Designing a Minibinder for Methylenetetrahydrofolate Reductase

A surface that mixes hydrophobic side chains with positive charges poses a chemical problem: a binder must cover the former without stranding the latter away from water or a partner. The site studied here, on an actinomycete methylenetetrahydrofolate reductase, was such a surface, with leucines and isoleucines among lysines and arginines. All structures and outcomes were computed, and no claim about binding was checked by experiment.

Target sequence: MARSADPDKSVDSVVREAGIEVIPLKGAEEKVALVPAGTTVSITCSPRFGLSRTLDHVAAARRSGHRVVPHLAARMVEDRRHLRDFVRTVNDLGVDELFVIGGDGEEPVGTFTEAADILRELGEFDHELSRIGVGCYPEGHPRISDEALFDALQRKQQYADYMVSQLCFDAHALAGWLRSARARGVTLPLRIGVAAPLQIRKLIELSIKIGVGQSVRFLSKQHGLVGNLLLGRSYEPLDLLLALQQEMSFSEFTVEGLHLFSFNQVQPTLEWLSRAGGAEKAG

Starting binder: MDDDDEDFDYFDVMLSKKVRKFIKKIKKAIKSGGITTKEGEDMLEKFIKKLESSRPKDYYYYY

The two are predicted to dock like this:
Amino acid sequence: MARSADPDKSVDSVVREAGIEVIPLKGAEEKVALVPAGTTVSITCSPRFGLSRTLDHVAAARRSGHRVVPHLAARMVEDRRHLRDFVRTVNDLGVDELFVIGGDGEEPVGTFTEAADILRELGEFDHELSRIGVGCYPEGHPRISDEALFDALQRKQQYADYMVSQLCFDAHALAGWLRSARARGVTLPLRIGVAAPLQIRKLIELSIKIGVGQSVRFLSKQHGLVGNLLLGRSYEPLDLLLALQQEMSFSEFTVEGLHLFSFNQVQPTLEWLSRAGGAEKAG
Amino acid sequence: MDDDDEDFDYFDVMLSKKVRKFIKKIKKAIKSGGITTKEGEDMLEKFIKKLESSRPKDYYYYY
């Protein structure tokens, strides 16, 4: 019946398009070195360690031969010269893709306050970026209203090539959000943001750090997080992806791949990718 | 320390300790019959909300 996934876009196919997000913490370079060359690595930024740490880890990943996507937070960019220097460094490292976010909760270091500001400025000078990703927020944001998030997404999408959804554990909510966004004119291809396999303890820590308590409440009610803790079970994203496939056609709603939040659990993430993707190897 | 993600800030260390302590307490209470699994889920929700409200203002992972 028409509820099955489109054969061209299934869970298997989006898993094959998965990228792995890594935080540039001490020791992360060694973990990134374990990632197969065909798998994209995105590297986050934070005021805690600064953009220079992000670039150092990008350089290391490039020396190891990986396709790399740096994150850039608008609120960490001092001025137009800082942006130009950052992009030039990124391009000099052989990187042609950037993931641009606003960066929330912190006073901006310059005049750039949201991703769209960076995206507009990128149109004012020559660079070699060929793909730009932006964030989207199916379950909202703890400090930004839903109206403001949608308005920002509308401004960003004119300059972007894809969007990555913030971590969400509720397939029905994500599908509902995407249907609404598409009906309201959002056309960006979606990379589904999911947590890589994690101990439930780490999942709880994650939910607190990034403010996705609403989504964790869903997991508790529907799947019994405490019950699973008692059974020694780990979280993994396969059930979420299968549920999402049942809620919507990935092809119809332009789902192009996965964005895995590894939280630097790189080996378990790679193991899951191999199992979920059927160990596909490009020949 | 046995946690590979130890390139930490203070909030991360404090959070990990509190979460581990909470989980140990809940497991013990359920196994002893002091609370049901459903009561444990409710306690987990309240625990998450409490710690979420104490997040540093400038601390975010992805956002």

The 63-residue binder had two helices and a loop at each end, the C-terminal one rich in tyrosine. Each candidate was made by swapping residues in the incumbent, the best design so far, and was compared with it.

1. The binder's Ile26 was swapped to Val and Tyr62 to Thr. Ile26 had grazed target Val226, while Tyr62 had rested against target His71, Phe99, Gln166 and Phe261. Predicted binding was about unchanged, so the incumbent stayed. The pose shifted, and Thr62 made only glancing contacts, suggesting that the large ring was dispensable.

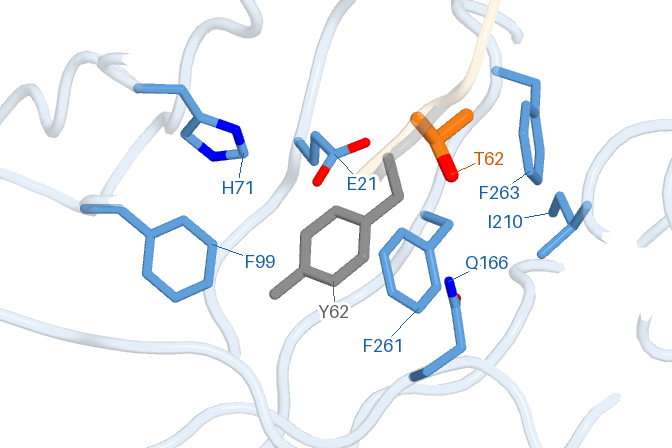
Tyr62 to Thr near target His71, Phe99, Gln166 and Phe261, with the old side chain gray, the new one orange and target residues blue. Throughout, dashed lines are the polar contacts of just the one model drawn; the text goes by what most predictions agree on, which may be fewer bonds.

2. This candidate changed binder Tyr61 to Leu and Tyr63 to Phe. Tyr61 had touched target Ile210, and Tyr63 target Tyr137, His141 and Ile144. Neither a predicted gain nor a loss followed. Leu61 made little contact, while Phe63 settled against target Phe99, Tyr137, Gln166 and Phe261. The tail seemed to have several comparable resting places.

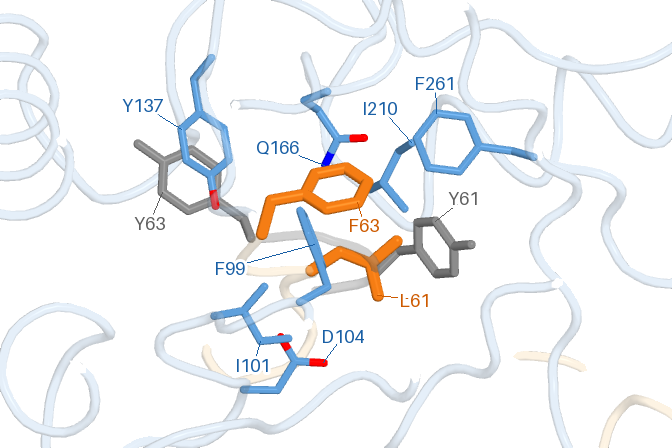
Tyr61 to Leu and Tyr63 to Phe near target Phe99, Tyr137 and Ile210, with the old binder laid onto the new pose.

3. Binder Asp7 went to His and Leu15 to Phe. Asp7 had contacted target Leu25 and Lys26 and formed a salt bridge with Arg53; Leu15 had nestled against target Glu205, Ile208 and Lys209. The result was a far poorer predicted binder. His7 lost the salt bridge, while Phe15 kept leucine's neighbors. Lost charge pairing, an ill-fitting ring or both may have been responsible.

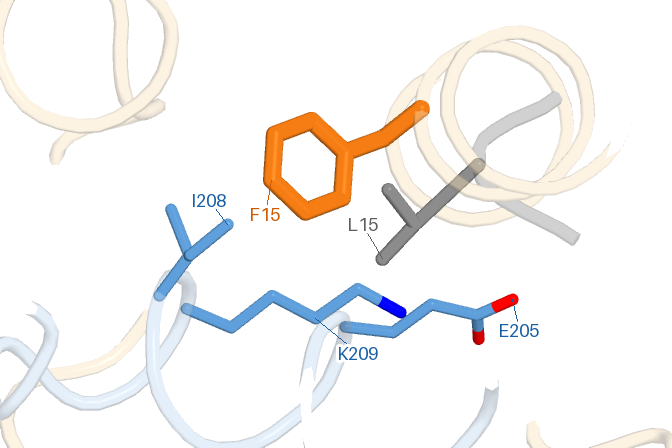
Leu15 to Phe beside target Glu205, Ile208 and Lys209.

4. The binder swaps were Asp5 to Glu and Glu52 to Lys. Asp5 had no lasting contact, whereas Glu52 had hydrogen-bonded to the backbone of target Val212 and Gly213. A predicted loss resulted. Glu5 stayed free, and Lys52 touched target Ile208 and Gly211 without those bonds. Charge reversal was the likelier cause, since lysine's amine cannot accept hydrogen bonds from backbone NH groups.

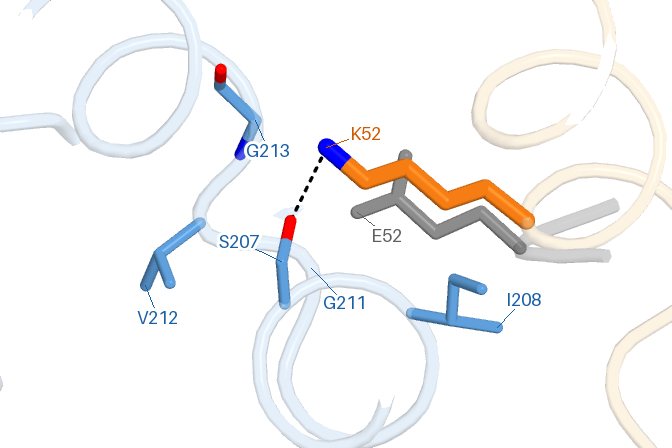
Glu52 to Lys beside target Ile208, Gly211, Val212 and Gly213.

5. Binder Val19, which had leaned on target Ile204 and Glu205, was swapped to Thr, and Tyr62, still against the target's Phe99 patch, to Pro. This candidate was a better predicted binder and became the incumbent. Thr19 kept the Glu205 contact, and Pro62 lay against target Ser46. Elsewhere, binder Glu6 paired with target Arg53, and binder Phe11 reached target Ile208. Proline may have favored a more suitable tail conformation, though neither swap was tested alone.

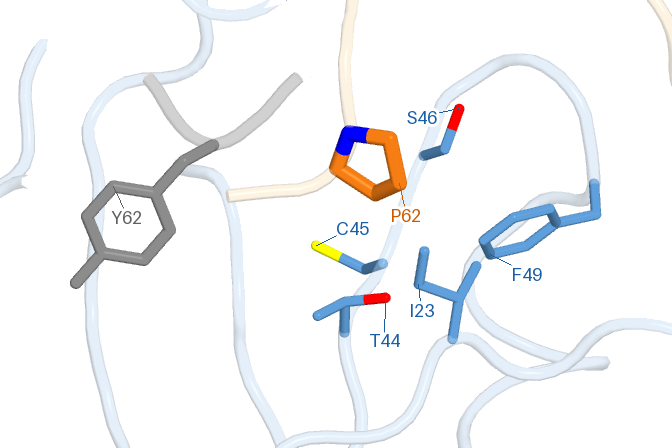
Tyr62 to Pro near target Ile23, Ser46 and Phe49, with the old binder laid onto the new pose.

6. Binder Glu6 was changed to Ser and Glu41 to Val. Glu6 had bonded to target Arg53 and the Lys26 backbone; Glu41 had hydrogen-bonded to target Ser220 and the backbone of Leu225, Val226 and Gly227. The predicted loss was large. No reliable bound arrangement emerged, leaving no new contacts to inspect. Valine's side chain cannot hydrogen-bond, so Glu41 may have been an anchor, although losing Glu6 could also have mattered.

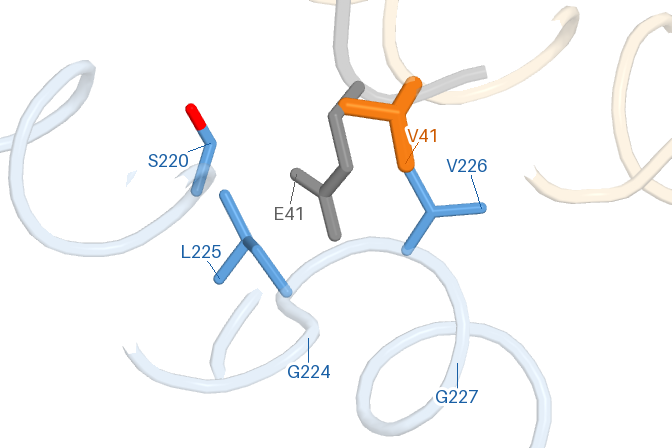
The Glu41 to Val site, with target Ser220, Leu225, Val226 and Gly227.

7. This candidate took binder Phe11 to Leu and Leu44 to Ile. Phe11 had covered target Ile208, and Leu44 had fitted against target Ile204, Leu225 and Val226. It was a much poorer predicted binder and could not be placed on the target with confidence. Both swaps preserved hydrophobicity, so shape probably mattered: leucine offers less surface than phenylalanine, and isoleucine branches closer to the backbone than leucine.

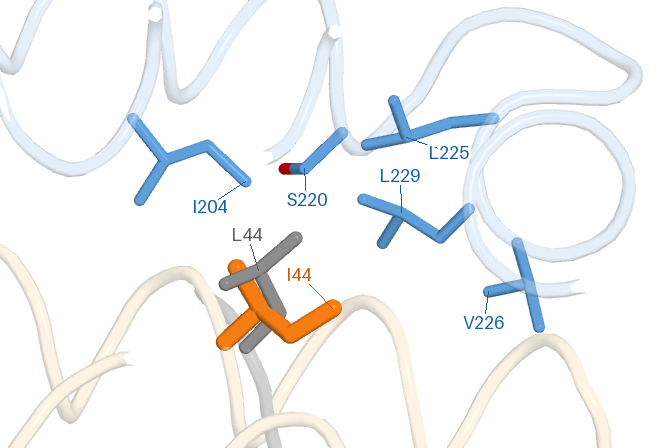
The Leu44 to Ile site, with target Ile204, Leu225 and Val226.

8. Binder Lys31, with no persistent contact, was swapped to Arg, and Tyr61, by then against target Ile23, Leu206, Lys209, Ile210 and Phe263, to Pro. The pair brought a predicted gain and was carried into a new incumbent. Arg31 reached target Leu230 and hydrogen-bonded to its backbone. Pro61 retained Lys209 and Ile210, while binder Asp7, Tyr60 and Pro62 gained contacts with target Arg48. Arginine's reach, a stiffer tail or both could have helped.

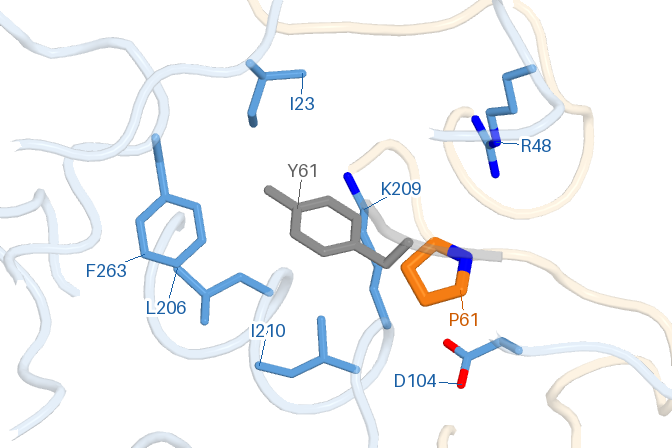
Tyr61 to Pro near target Arg48, Lys209, Ile210 and Phe263.

9. In the binder's tail, Tyr60 went to Gln and Tyr63 to Phe. Tyr60 had lain along target Ser46, Pro47 and Asp104, and Tyr63 against target Ile23, Ile210 and Phe263. The candidate tied with the incumbent in predicted binding, and the incumbent stayed. Gln60 preserved a main-chain hydrogen bond to target Arg48 and bonded to the Asp104 backbone. Phe63 occupied the same hydrophobic patch, where the hydroxyl was apparently unnecessary.

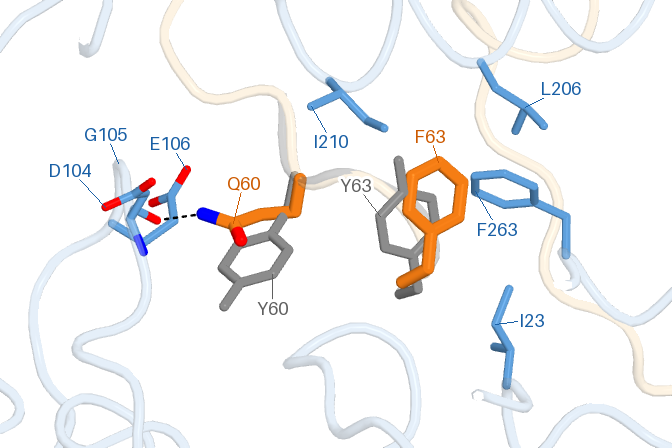
Tyr60 to Gln and Tyr63 to Phe near target Ile23, Asp104, Ile210 and Phe263.

10. Binder Ser16, which had only brushed target Arg201 and Glu205, became Lys, and Glu41, bonded to target Ser220 and the nearby backbone, became Gln. This was a poorer predicted binder. Lys16 stayed peripheral, while Gln41 touched target Val226 but lost the hydrogen bonds. Because glutamine nearly matches glutamate in size, the result pointed toward a need for the carboxylate, without clearing Lys16.

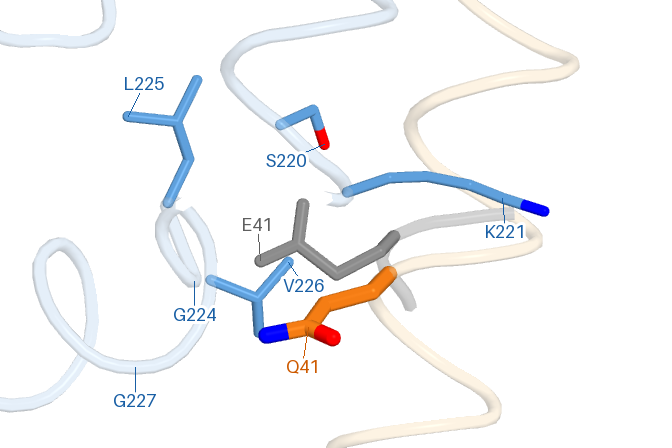
Glu41 to Gln beside target Ser220, Leu225, Val226 and Gly227.

11. Binder Glu45 was swapped to Asp and Phe47 to Leu. Glu45 had lain against target Arg217 and paired with Lys221; Phe47 had skimmed target Ile204 and Ile208. A large predicted loss followed, with no dependable model of the complex. Aspartate may have been too short for the salt bridge, or Phe47 may have supported the binder's own fold; the contacts could not decide.

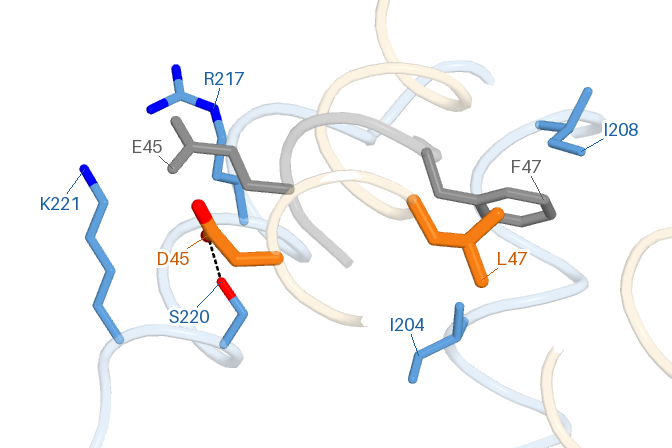
The Glu45 to Asp and Phe47 to Leu sites, with target Ile204, Ile208, Arg217 and Lys221.

12. The binder's Asp4, which had grazed target Leu25, went to Asn, and Glu41, with its bonds to target Ser220 and neighboring backbone, to Asp. Predicted binding held level, and the incumbent remained. Asn4 made no regular contact. Asp41 kept the bonds to target Ser220, Leu225 and Val226, losing that to Gly227. Alongside the valine and glutamine results, this suggested that charge mattered more here than length.

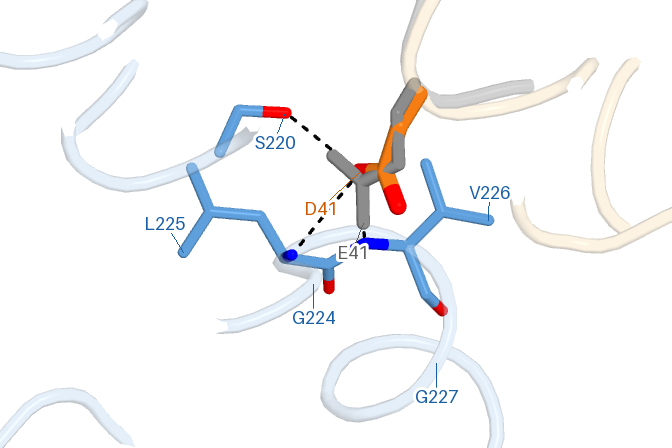
Glu41 to Asp beside target Ser220, Leu225, Val226 and Gly227.

13. Binder Asp12 became Glu and Leu51 became Met. Asp12 had formed salt bridges with target Arg48 and Lys209, and Leu51 had touched target Ile208. The candidate was neither a better nor a poorer predicted binder. Glu12 kept the Arg48 bridge but merely touched Lys209, and Met51 still covered Ile208. Preserving their chemical character was apparently enough.

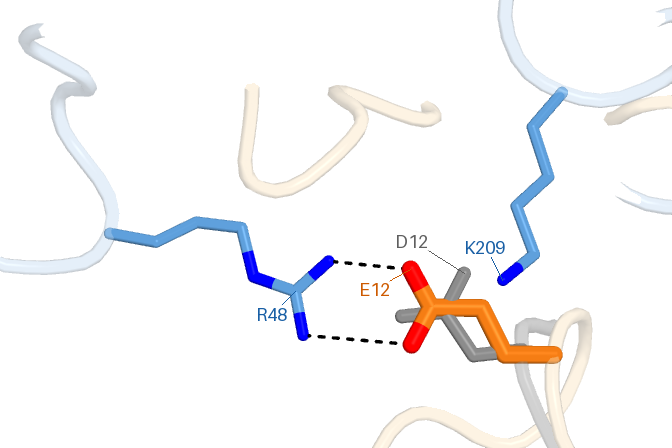
Asp12 to Glu beside target Arg48 and Lys209.

14. Binder Ile23 and Lys27 were each swapped to Gln. Ile23 had pressed against target Arg201 and Leu229, and Lys27 against target Leu229 and Leu230. The outcome was a predicted loss. Gln23 hydrogen-bonded to Arg201 and the Leu229 backbone, and Gln27 to the Leu230 backbone, but binder Arg31 no longer lay against Leu230. The added bonds probably failed to repay the reduced hydrophobic cover on these leucines.

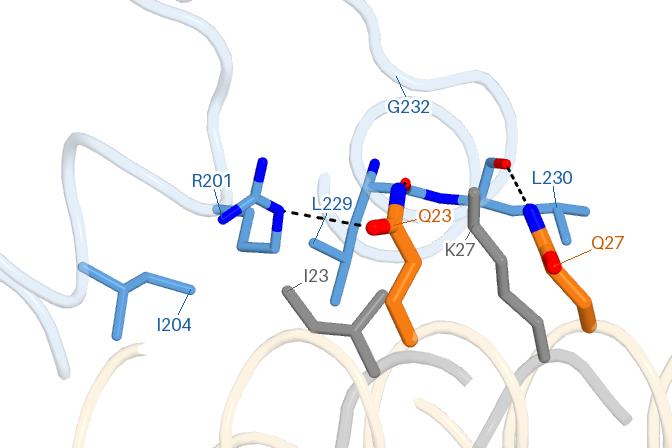
Ile23 to Gln and Lys27 to Gln near target Arg201, Leu229 and Leu230.

The best design was candidate 8, carrying Val19 to Thr, Lys31 to Arg, Tyr61 to Pro and Tyr62 to Pro. It was a far better predicted binder than the start, with a confidently modelled interface.

Final binder: MDDDDEDFDYFDVMLSKKTRKFIKKIKKAIRSGGITTKEGEDMLEKFIKKLESSRPKDYYPPY

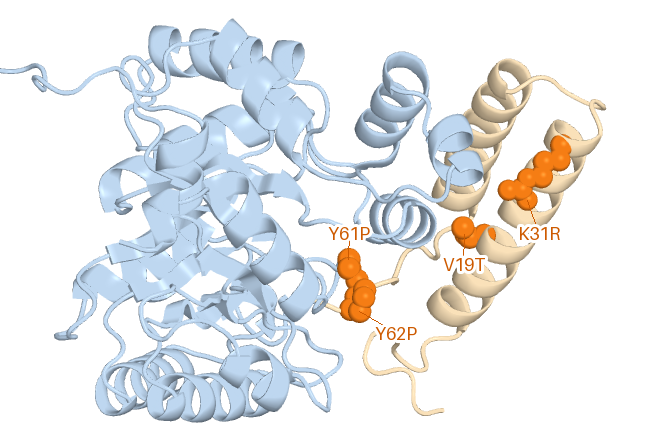
The final complex, with the target pale blue, the binder pale orange and side chains differing from the start as orange spheres.

Because swaps came in pairs, the preferences at single positions remained inferences. The predictions favored close-fitting hydrophobic side chains at binder Phe11, Leu15 and Leu44, with Leu or Met at 51, over target Ile204, Ile208, Leu225 and Val226. They also favored binder Ile23, Lys27 and Arg31 along target Leu229 and Leu230.

Acidic side chains were favored facing backbone donors and positive charges: Glu or Asp at binder position 41 by the target's Leu225 turn, Glu52 by target Gly213, Glu45 by target Lys221, and acids at binder positions 7, 9 and 12 near target Arg48. The favored tail had prolines at 61 and 62 and an aromatic ring at 63 against target Ile23, Ile210 and Phe263. The changes to avoid, on these predictions, were neutralizing position 41, reversing the charge at 52, trading hydrophobic cover for polar contacts, and reshaping the central hydrophobic side chains, even with seemingly conservative swaps.